Substitutions in an antibody against ribosome-binding factor A

A glutamate on a helix, with aromatic side chains of the antibody gathered around it, marks this site on ribosome-binding factor A from a Deltaproteobacteria bacterium. To one side lie a leucine and a basic patch, and to the other a methionine and several small residues. The binder is an antibody Fv with a heavy chain (HC) and a light chain (LC). All structures and binding outcomes here are computed, not measured.

Target sequence: MPDERQEARRIIAEVARAVDRRLAVEVRELPGGERLQLVLTHGIHHTQTEVPVASVLSAAESPMARNELRLRVKRATDTMLFKPMPDHRLADVKPVPPPGGQSSFRSPRGRGGR

Starting design: VH: QVQLQESGPGLVKPSETLSLTCTVSGFPIGDDFWHWVRQAPGKGLEWLGVIDIEGNPTYNTPFTSRLTISVDTSKNQFSLKLSSVTAADTAVYYCARHVSIWALHWGQGTLVTVSS VL: EIVLTQSPDFQSVTPKEKVTITCRASQSIKKFLHWYQQKPDQSPKLLIKHATTLESGIPSRFSGSGSGTDFTLTINSLEAEDAATYYCQQLYDNPLTFGQGTKLEIK

Folding the sequences together gives this model.
Amino acid sequence: MPDERQEARRIIAEVARAVDRRLAVEVRELPGGERLQLVLTHGIHHTQTEVPVASVLSAAESPMARNELRLRVKRATDTMLFKPMPDHRLADVKPVPPPGGQSSFRSPRGRGGR
Amino acid sequence: QVQLQESGPGLVKPSETLSLTCTVSGFPIGDDFWHWVRQAPGKGLEWLGVIDIEGNPTYNTPFTSRLTISVDTSKNQFSLKLSSVTAADTAVYYCARHVSIWALHWGQGTLVTVSS
Amino acid sequence: EIVLTQSPDFQSVTPKEKVTITCRASQSIKKFLHWYQQKPDQSPKLLIKHATTLESGIPSRFSGSGSGTDFTLTINSLEAEDAATYYCQQLYDNPLTFGQGTKLEIK
């Protein structure tokens, strides 16, 4: 649907700006109409990643879906810029205290614990 | 094709730590979300937690003081440690991949029995 | 936490019959509900995602409907191999939760 495609482009642009304000995104439709190719540009660096149209549209309606999309775009961007994976402190041996209604996955619920 | 395989001891003594590993093949572990879910014998499914692509876990509330989920990118594995176990922790433990639009694709599961 | 309540808990069914299983959420989860099939001694298998979308490789006799708080899994013309426990699951918000399950047995 044309309305869905335009909505998906809007969501992706919004998410890309939230990841990095200098990140440009070009959205290309893939054969079959169920997947999008995202061409990400940051300065002289370029990369591509694919996402399902349904996952993008879900980001407008679900906090978990929006955080998933944000993290996938951020992962692709960090890889393009050769940034290392974030420090893995929770692997050290201690349980992380719950967000008993206040997790490090607070509003917005885009981050797992802290 | 992405494959998930749980491994670890099938028997754990009360008060000790249950430790499991999920080996992922066919996909880089740092590029997705990974879940642990368990099922006590004859009971329903209970979500334990997830680790995101940044390595940050979220735990279900009852488990936050006892549960650690971690990832080892060099081995393409993620793991579960559940401390201070009791007979109530006897279950089949599943690892699962977070696939498109928030569905789970499950490993085969491994039974862990907590008994003296 | 979002509670999912399935109905019925158990149903004994005859092959070729139409079977309906329901799942009700304690708050709106829009269409962020999935259905899984778990056969005896097997891991859960994804049937339907996002309330209505049939997963690849799943027979067309399975269908899903609903949005908001009330969801339905339908099996048109049940087959013997469909004897299993069925679970709904929400992924709208943390923590992820499952319904308690609906067990179908063949008469």

Numbering runs sequentially along each chain rather than by an antibody scheme, and residues without an HC or LC label belong to the target. At the start, CDR-H1 and CDR-H2 face Leu71 and the basic patch of Arg72, Lys74 and Arg75. HC Phe33, HC His98 and HC Trp102 surround the glutamate, Glu68, while the LC covers the stretch from Ser58 to Met64. Each step is made from, and compared with, the working design, meaning the best so far.

Step 1 changes HC Ile53 to Leu in CDR-H2, and predicted binding is essentially unchanged. Both isomers rest against Leu71, Arg72 and Arg75, so either hydrocarbon shape seems acceptable. The pose shifts and HC Ile101 leaves Ala54. The starting design stays.

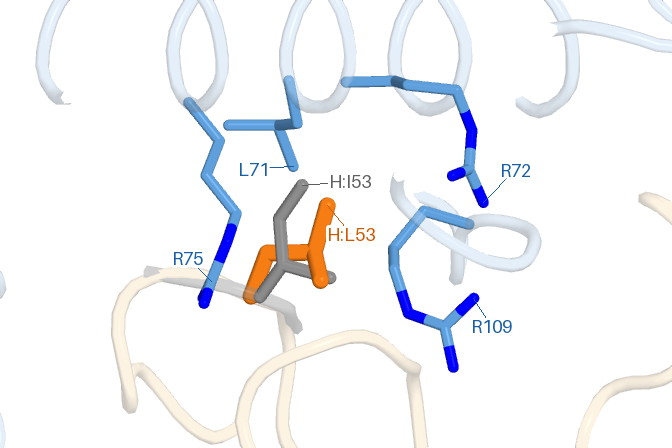
HC Ile53 to Leu, with the old side chain gray, the new one orange, and target residues including Leu71, Arg72 and Arg75 blue. Dashes in these pictures mark polar contacts in a single prediction; a bond that most other predictions lack is treated as absent in the text.

Step 2, HC Phe33 to Asn in CDR-H1, gives a far poorer predicted binder and is dropped. The ring lies against Glu68 and Leu71, a surface that a small polar amide probably cannot cover. The variant has no reliably modelled pose, so its contacts are unknown.

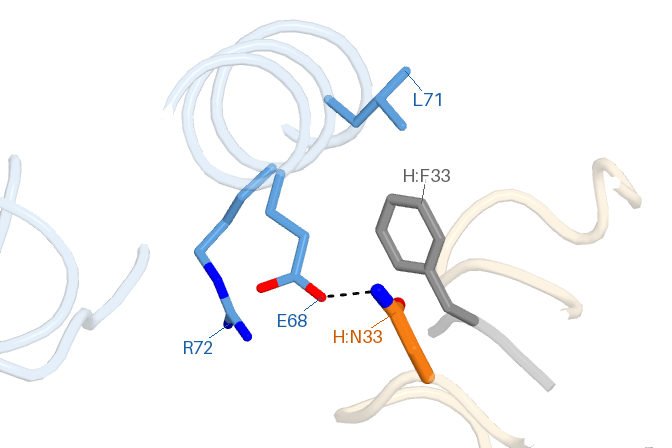
HC Phe33 to Asn, with Glu68, Leu71 and Arg72.

Step 3 combines HC Ile53 to Val with HC Asn56 to Tyr in CDR-H2, and the pair underperforms in silico. The shorter valine keeps Leu71 and Arg75 but loses Arg72. The tyrosine reaches Arg106, where the asparagine had no steady partner, and the shifted pose brings HC Thr73 onto Met85. Either substitution could be responsible, and neither is kept.

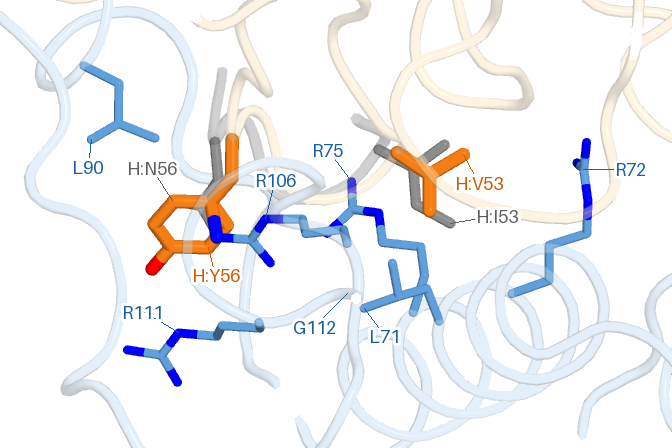
HC Ile53 to Val and HC Asn56 to Tyr, with target residues including Leu71, Arg72, Arg75 and Arg106.

Step 4 changes LC Leu91 to Gly in CDR-L3, and predicted binding is improved. The leucine only grazes Ser62 and Met64, and glycine just brushes Met64. As the pose adjusts, the backbone of HC Ile101 gains a hydrogen bond to Glu68, although HC Trp102 stops packing there and LC Tyr92 loses both its hydrogen bond to Ser62 and its contact with Pro63. Removing bulk that does little may let the loops settle better. HC and LC are otherwise unaltered, and this becomes the working design.

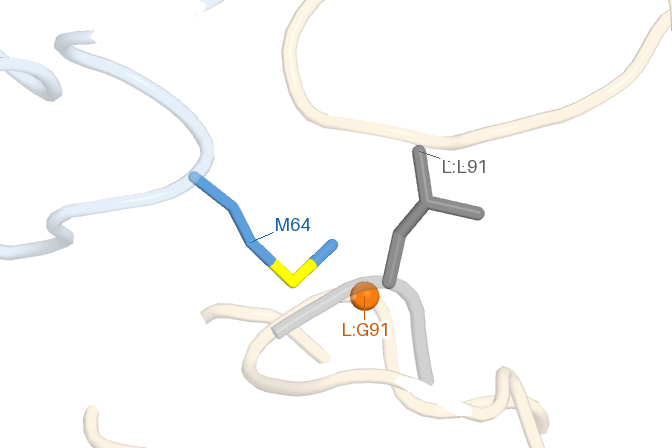
LC Leu91 to Gly, with Met64.

Step 5 pairs HC Asp32 to Glu in CDR-H1 with HC Ile101 to Phe in CDR-H3, and it outperforms the working design in silico. The longer acid preserves the salt bridge to Arg72. HC position 101 gives up its backbone hydrogen bond to Glu68 and lays its new ring across Ala54, Ser55 and Ser58, whose small side chains plausibly leave room for it. Elsewhere, HC Phe33 reaches Arg72, LC Phe32 reaches Ala65, and LC Tyr92 recovers its bond to Ser62. Both substitutions are carried forward, though their contributions cannot be separated.

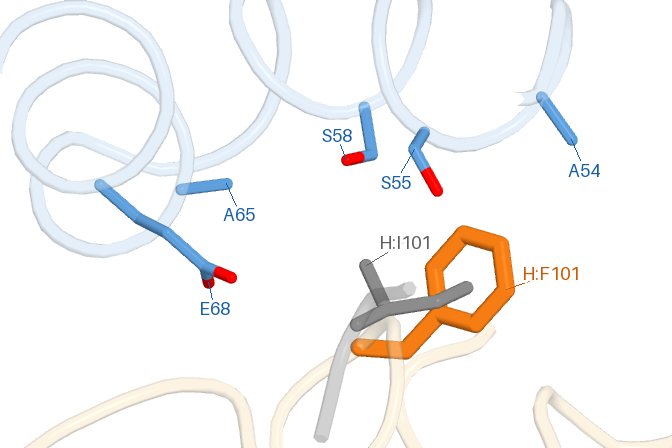
HC Ile101 to Phe, with Ala54, Ser55, Ser58, Ala65 and Glu68.

In step 6, HC Phe33 to Leu, predicted binding is greatly reduced. The ring spans Glu68, Leu71 and Arg72, whereas leucine, in a shifted pose, scarcely reaches Arg72. Hydrophobicity alone appears insufficient without the broad, flat face of the phenylalanine, which stays.

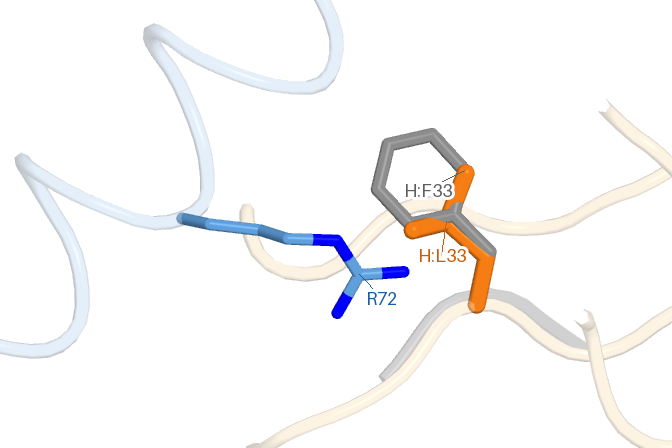
HC Phe33 to Leu beside Arg72, with the old binder laid onto the new pose.

Step 7, HC Ile53 to Gln, yields a poorer predicted binder. Glutamine holds on to Arg75 but loses Leu71 and Arg72, and the altered pose puts HC Asp72 near the like-charged Asp87. Together with the leucine and valine variants, this suggests a need for enough hydrocarbon to span Leu71 and the nonpolar stems of the arginines. Isoleucine is retained.

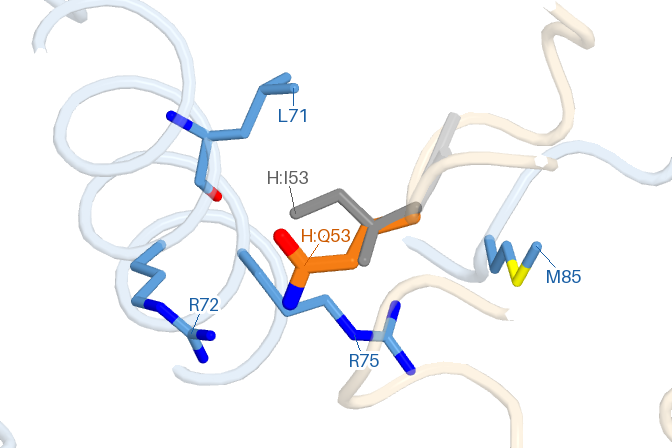
HC Ile53 to Gln, overlaid in the new pose, with Leu71, Arg72, Arg75 and Met85.

Step 8 makes HC Asp31 to Arg in CDR-H1 together with LC Gly91 to Asn, and it underperforms badly in silico. The salt bridge from HC Asp31 to Arg75 gives way to a backbone hydrogen bond to Arg72, and HC Gly30 also loses its bond to Arg75. The asparagine only skims Ser62 and Met64. Positive charge facing the basic patch may hurt, as may renewed bulk at LC position 91. Both are discarded.

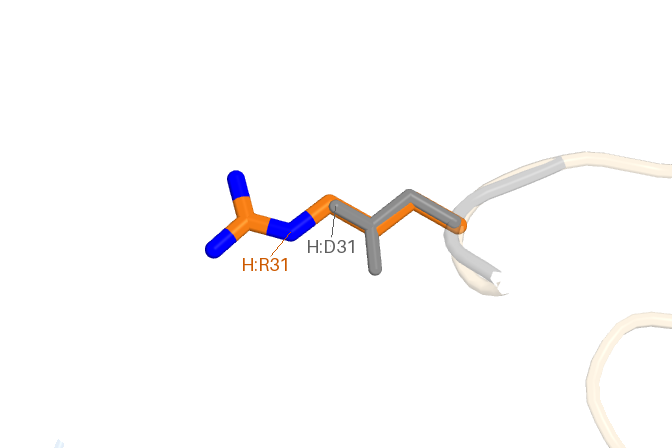
HC Asp31 to Arg, overlaid in the new pose, with no target residue near enough to draw.

Step 9 joins HC Asp31 to Tyr with HC Asp52 to Asn in CDR-H2, and predicted binding is sharply reduced. In the working design, the first acid pairs with Arg75 and the second sits against Leu71. Losing both charges near a basic surface is a possible cause, but there is no trustworthy pose to check this against. The acids remain.

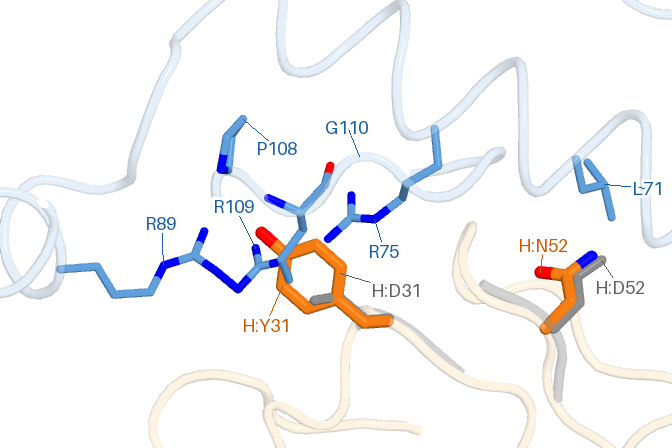
HC Asp31 to Tyr and HC Asp52 to Asn, laid onto the earlier pose, with target residues including Leu71 and Arg75.

Step 10 takes HC Phe33 to Leu along with LC Phe32 to Tyr in CDR-L1, giving a much poorer predicted binder that is set aside. The antibody adopts a different pose. The leucine leaves Glu68, Leu71 and Arg72 for a faint touch on Met85, while the tyrosine trades Ser58, Ser62 and Ala65 for a glancing contact with Pro84. Since the leucine alone is very costly in step 6, this says little about the tyrosine.

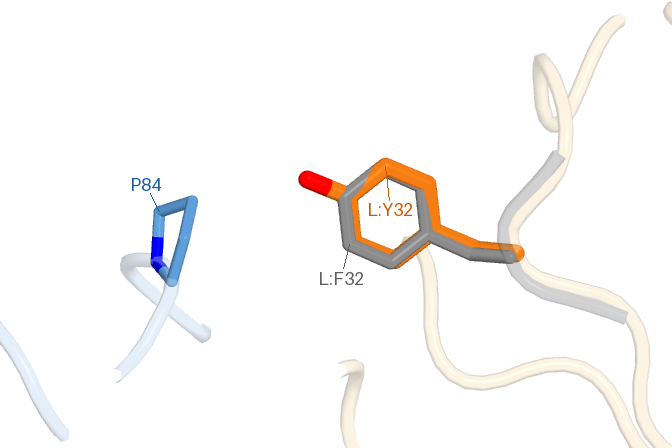
LC Phe32 to Tyr, overlaid in the new pose, with Pro84.

Step 11, HC Gly30 to Ala in CDR-H1, leaves predicted binding about level. The backbone hydrogen bond to Arg75 is replaced by light contact with Arg75 and Met85, so that bond seems dispensable. The working design keeps glycine.

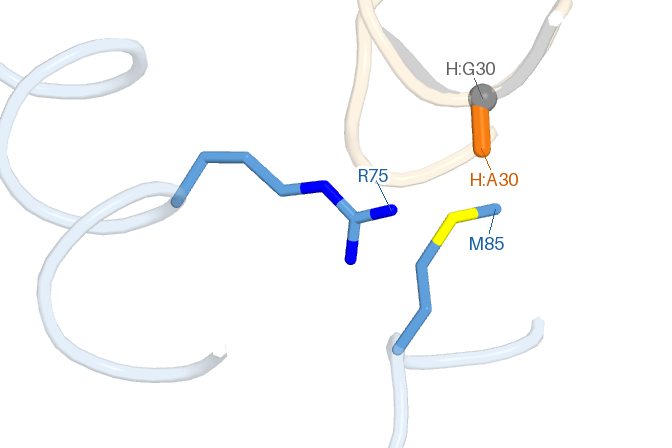
HC Gly30 to Ala, overlaid in the new pose, with Arg75 and Met85.

Step 12 couples HC Glu54 to Asp in CDR-H2 with HC Phe101 to Ile, and it underperforms by a wide margin in silico. The shorter acid loses the salt bridge to Lys74 and most of its contact with Leu71. The isoleucine hardly meets Ala54, Ser55 and Ser58, which the ring covered. Reach may matter at both positions, but the loss cannot be divided between them. Neither substitution is adopted.

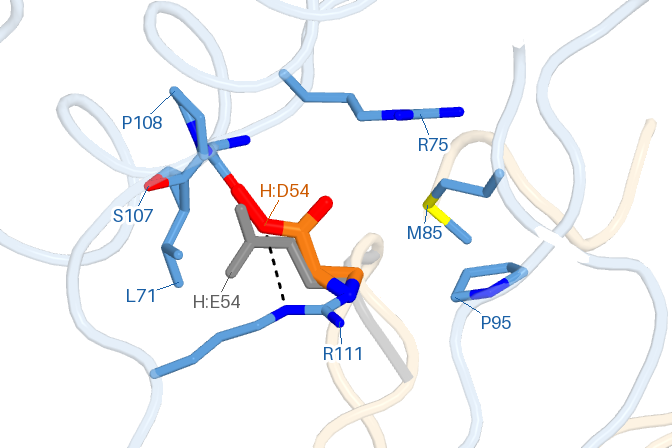
HC Glu54 to Asp, overlaid in the new pose, with target residues including Leu71, Arg75 and Arg111.

With step 13, HC Asp31 to Gln, predicted binding is roughly unchanged. The salt bridge to Arg75 disappears, and glutamine merely brushes Arg72. Losing that bridge is therefore unlikely by itself to explain steps 8 and 9, where the particular replacements or their companion substitutions probably matter more. Aspartate stays.

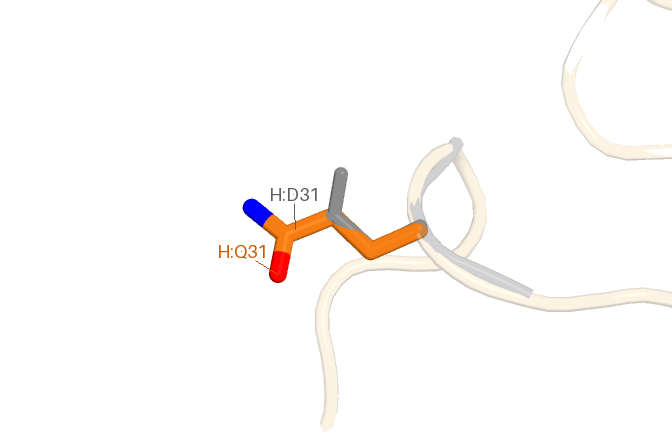
HC Asp31 to Gln, overlaid in the new pose, with no target residue near enough to draw.

Step 14, HC Val99 to Asp in CDR-H3, produces a better predicted binder and a new working design. Neither side chain has a steady target contact, so the effect appears indirect. In the shifted pose, HC Ser100 meets Ala54, and backbone hydrogen bonds link HC Asp31 to Arg72 and HC Ile53 to Arg75. Meanwhile, HC Phe33 loses Arg72, HC Phe101 loses Ser58, and LC Phe32 loses Ala65. A change in loop shape or overall charge might help, but the contacts do not settle the cause.

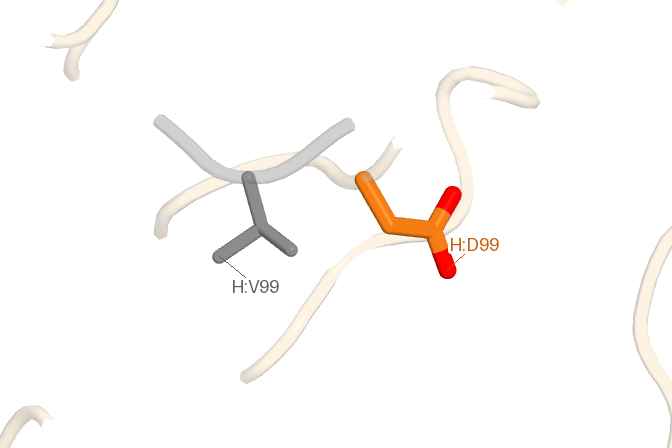
HC Val99 to Asp, with no target residue near enough to draw.

Step 15 changes HC Phe33 to Lys, and predicted binding is strongly reduced. Lysine could in principle pair with Glu68, yet it hardly reaches the residue on which the ring rested. The pose moves, breaking the salt bridge from HC Glu32 to Arg72 and the bond from HC Gly30 to Arg75, and new contacts elsewhere do not compensate. As with asparagine and leucine, the missing ring is the likely problem, and phenylalanine is kept.

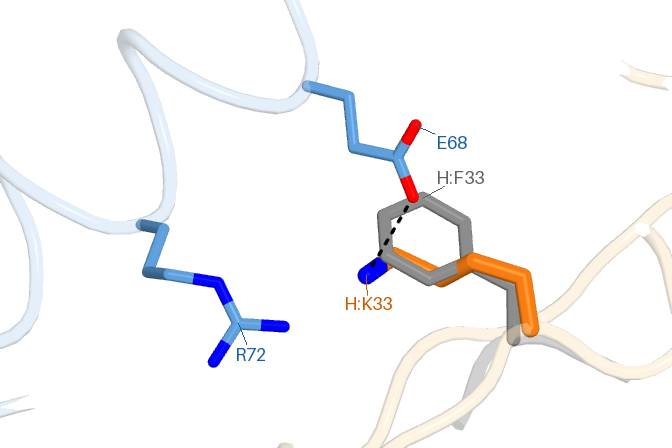
HC Phe33 to Lys, overlaid in the new pose, with Glu68 and Arg72.

Step 16 combines HC Glu32 to Tyr with HC His98 to Lys in CDR-H3, and the variant is a poorer predicted binder. Tyrosine removes a like charge near Glu68 but forfeits the salt bridge to Arg72. Lysine forms a salt bridge to Glu68 in place of the histidine's hydrogen bond and packing. The new charge pair apparently does not repay what is lost, though neither substitution is tested alone. Both are dropped.

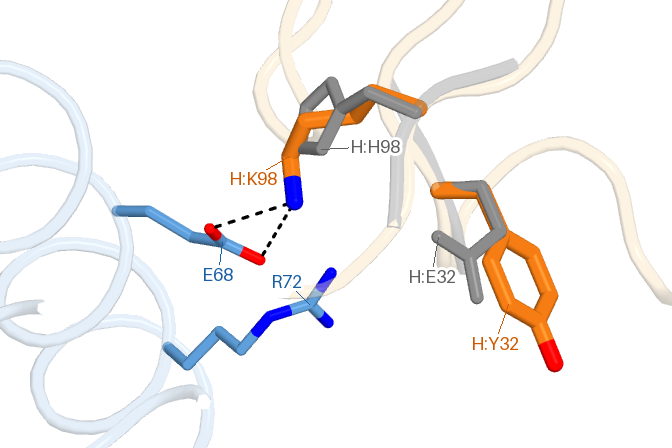
HC Glu32 to Tyr and HC His98 to Lys, overlaid in the new pose, with Glu68 and Arg72.

Step 17, LC Lys30 to His in CDR-L1, performs on a par with the working design in silico. The lysine by now only grazes Glu61, while histidine lies against it and forms a hydrogen bond. The closer contact brings no clear predicted gain, so lysine stays.

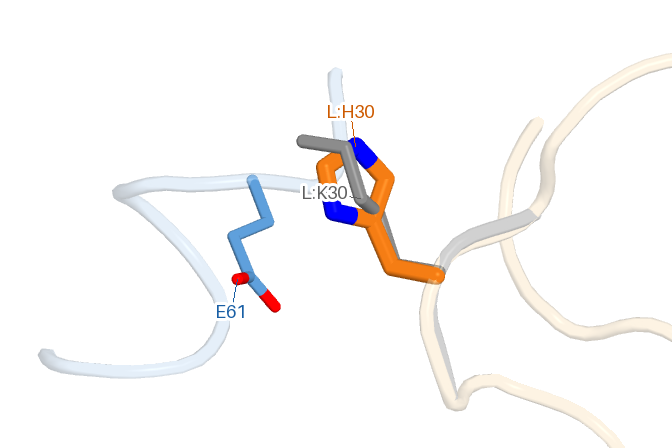
LC Lys30 to His, overlaid in the new pose, with Glu61.

The best design overall is the one from step 14, carrying LC Leu91 to Gly, HC Asp32 to Glu, HC Ile101 to Phe and HC Val99 to Asp. It is a far better predicted binder than the start, and its interface is modelled with confidence.

Final design: VH: QVQLQESGPGLVKPSETLSLTCTVSGFPIGDEFWHWVRQAPGKGLEWLGVIDIEGNPTYNTPFTSRLTISVDTSKNQFSLKLSSVTAADTAVYYCARHDSFWALHWGQGTLVTVSS VL: EIVLTQSPDFQSVTPKEKVTITCRASQSIKKFLHWYQQKPDQSPKLLIKHATTLESGIPSRFSGSGSGTDFTLTINSLEAEDAATYYCQQGYDNPLTFGQGTKLEIK

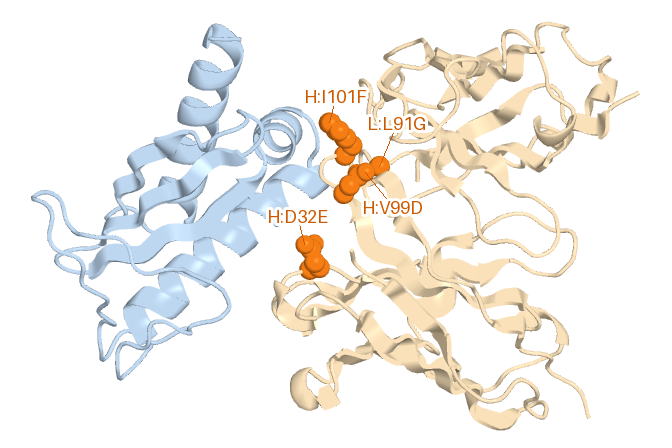
The final complex, with the target pale blue, the binder pale orange, and side chains that differ from the start as orange spheres.

Against this target, the predictions favor aromatic side chains around Glu68. The evidence is strongest for HC Phe33, while HC His98 and HC Trp102 supply hydrogen bonds in the model. Toward Leu71 and the basic patch, they favor isoleucine or leucine at HC position 53, flanked by acids, with HC Glu32 reaching Arg72 and HC Glu54 reaching Lys74. A ring at HC position 101 suits the surface near Ala54, although support for it and for those acids comes from paired substitutions. LC Phe32, LC Tyr92, LC Asn94 and LC Leu96 help cover Ser58 through Met64. Glycine at LC position 91 and aspartate at HC position 99 are favored despite little or no direct contact.

The predictions tolerate alanine at HC position 30, glutamine at HC position 31 and histidine at LC position 30. They argue against removing the ring at HC position 33 or making HC position 53 polar and, less certainly, against shortening HC Glu54 or pointing positive charge at the basic patch.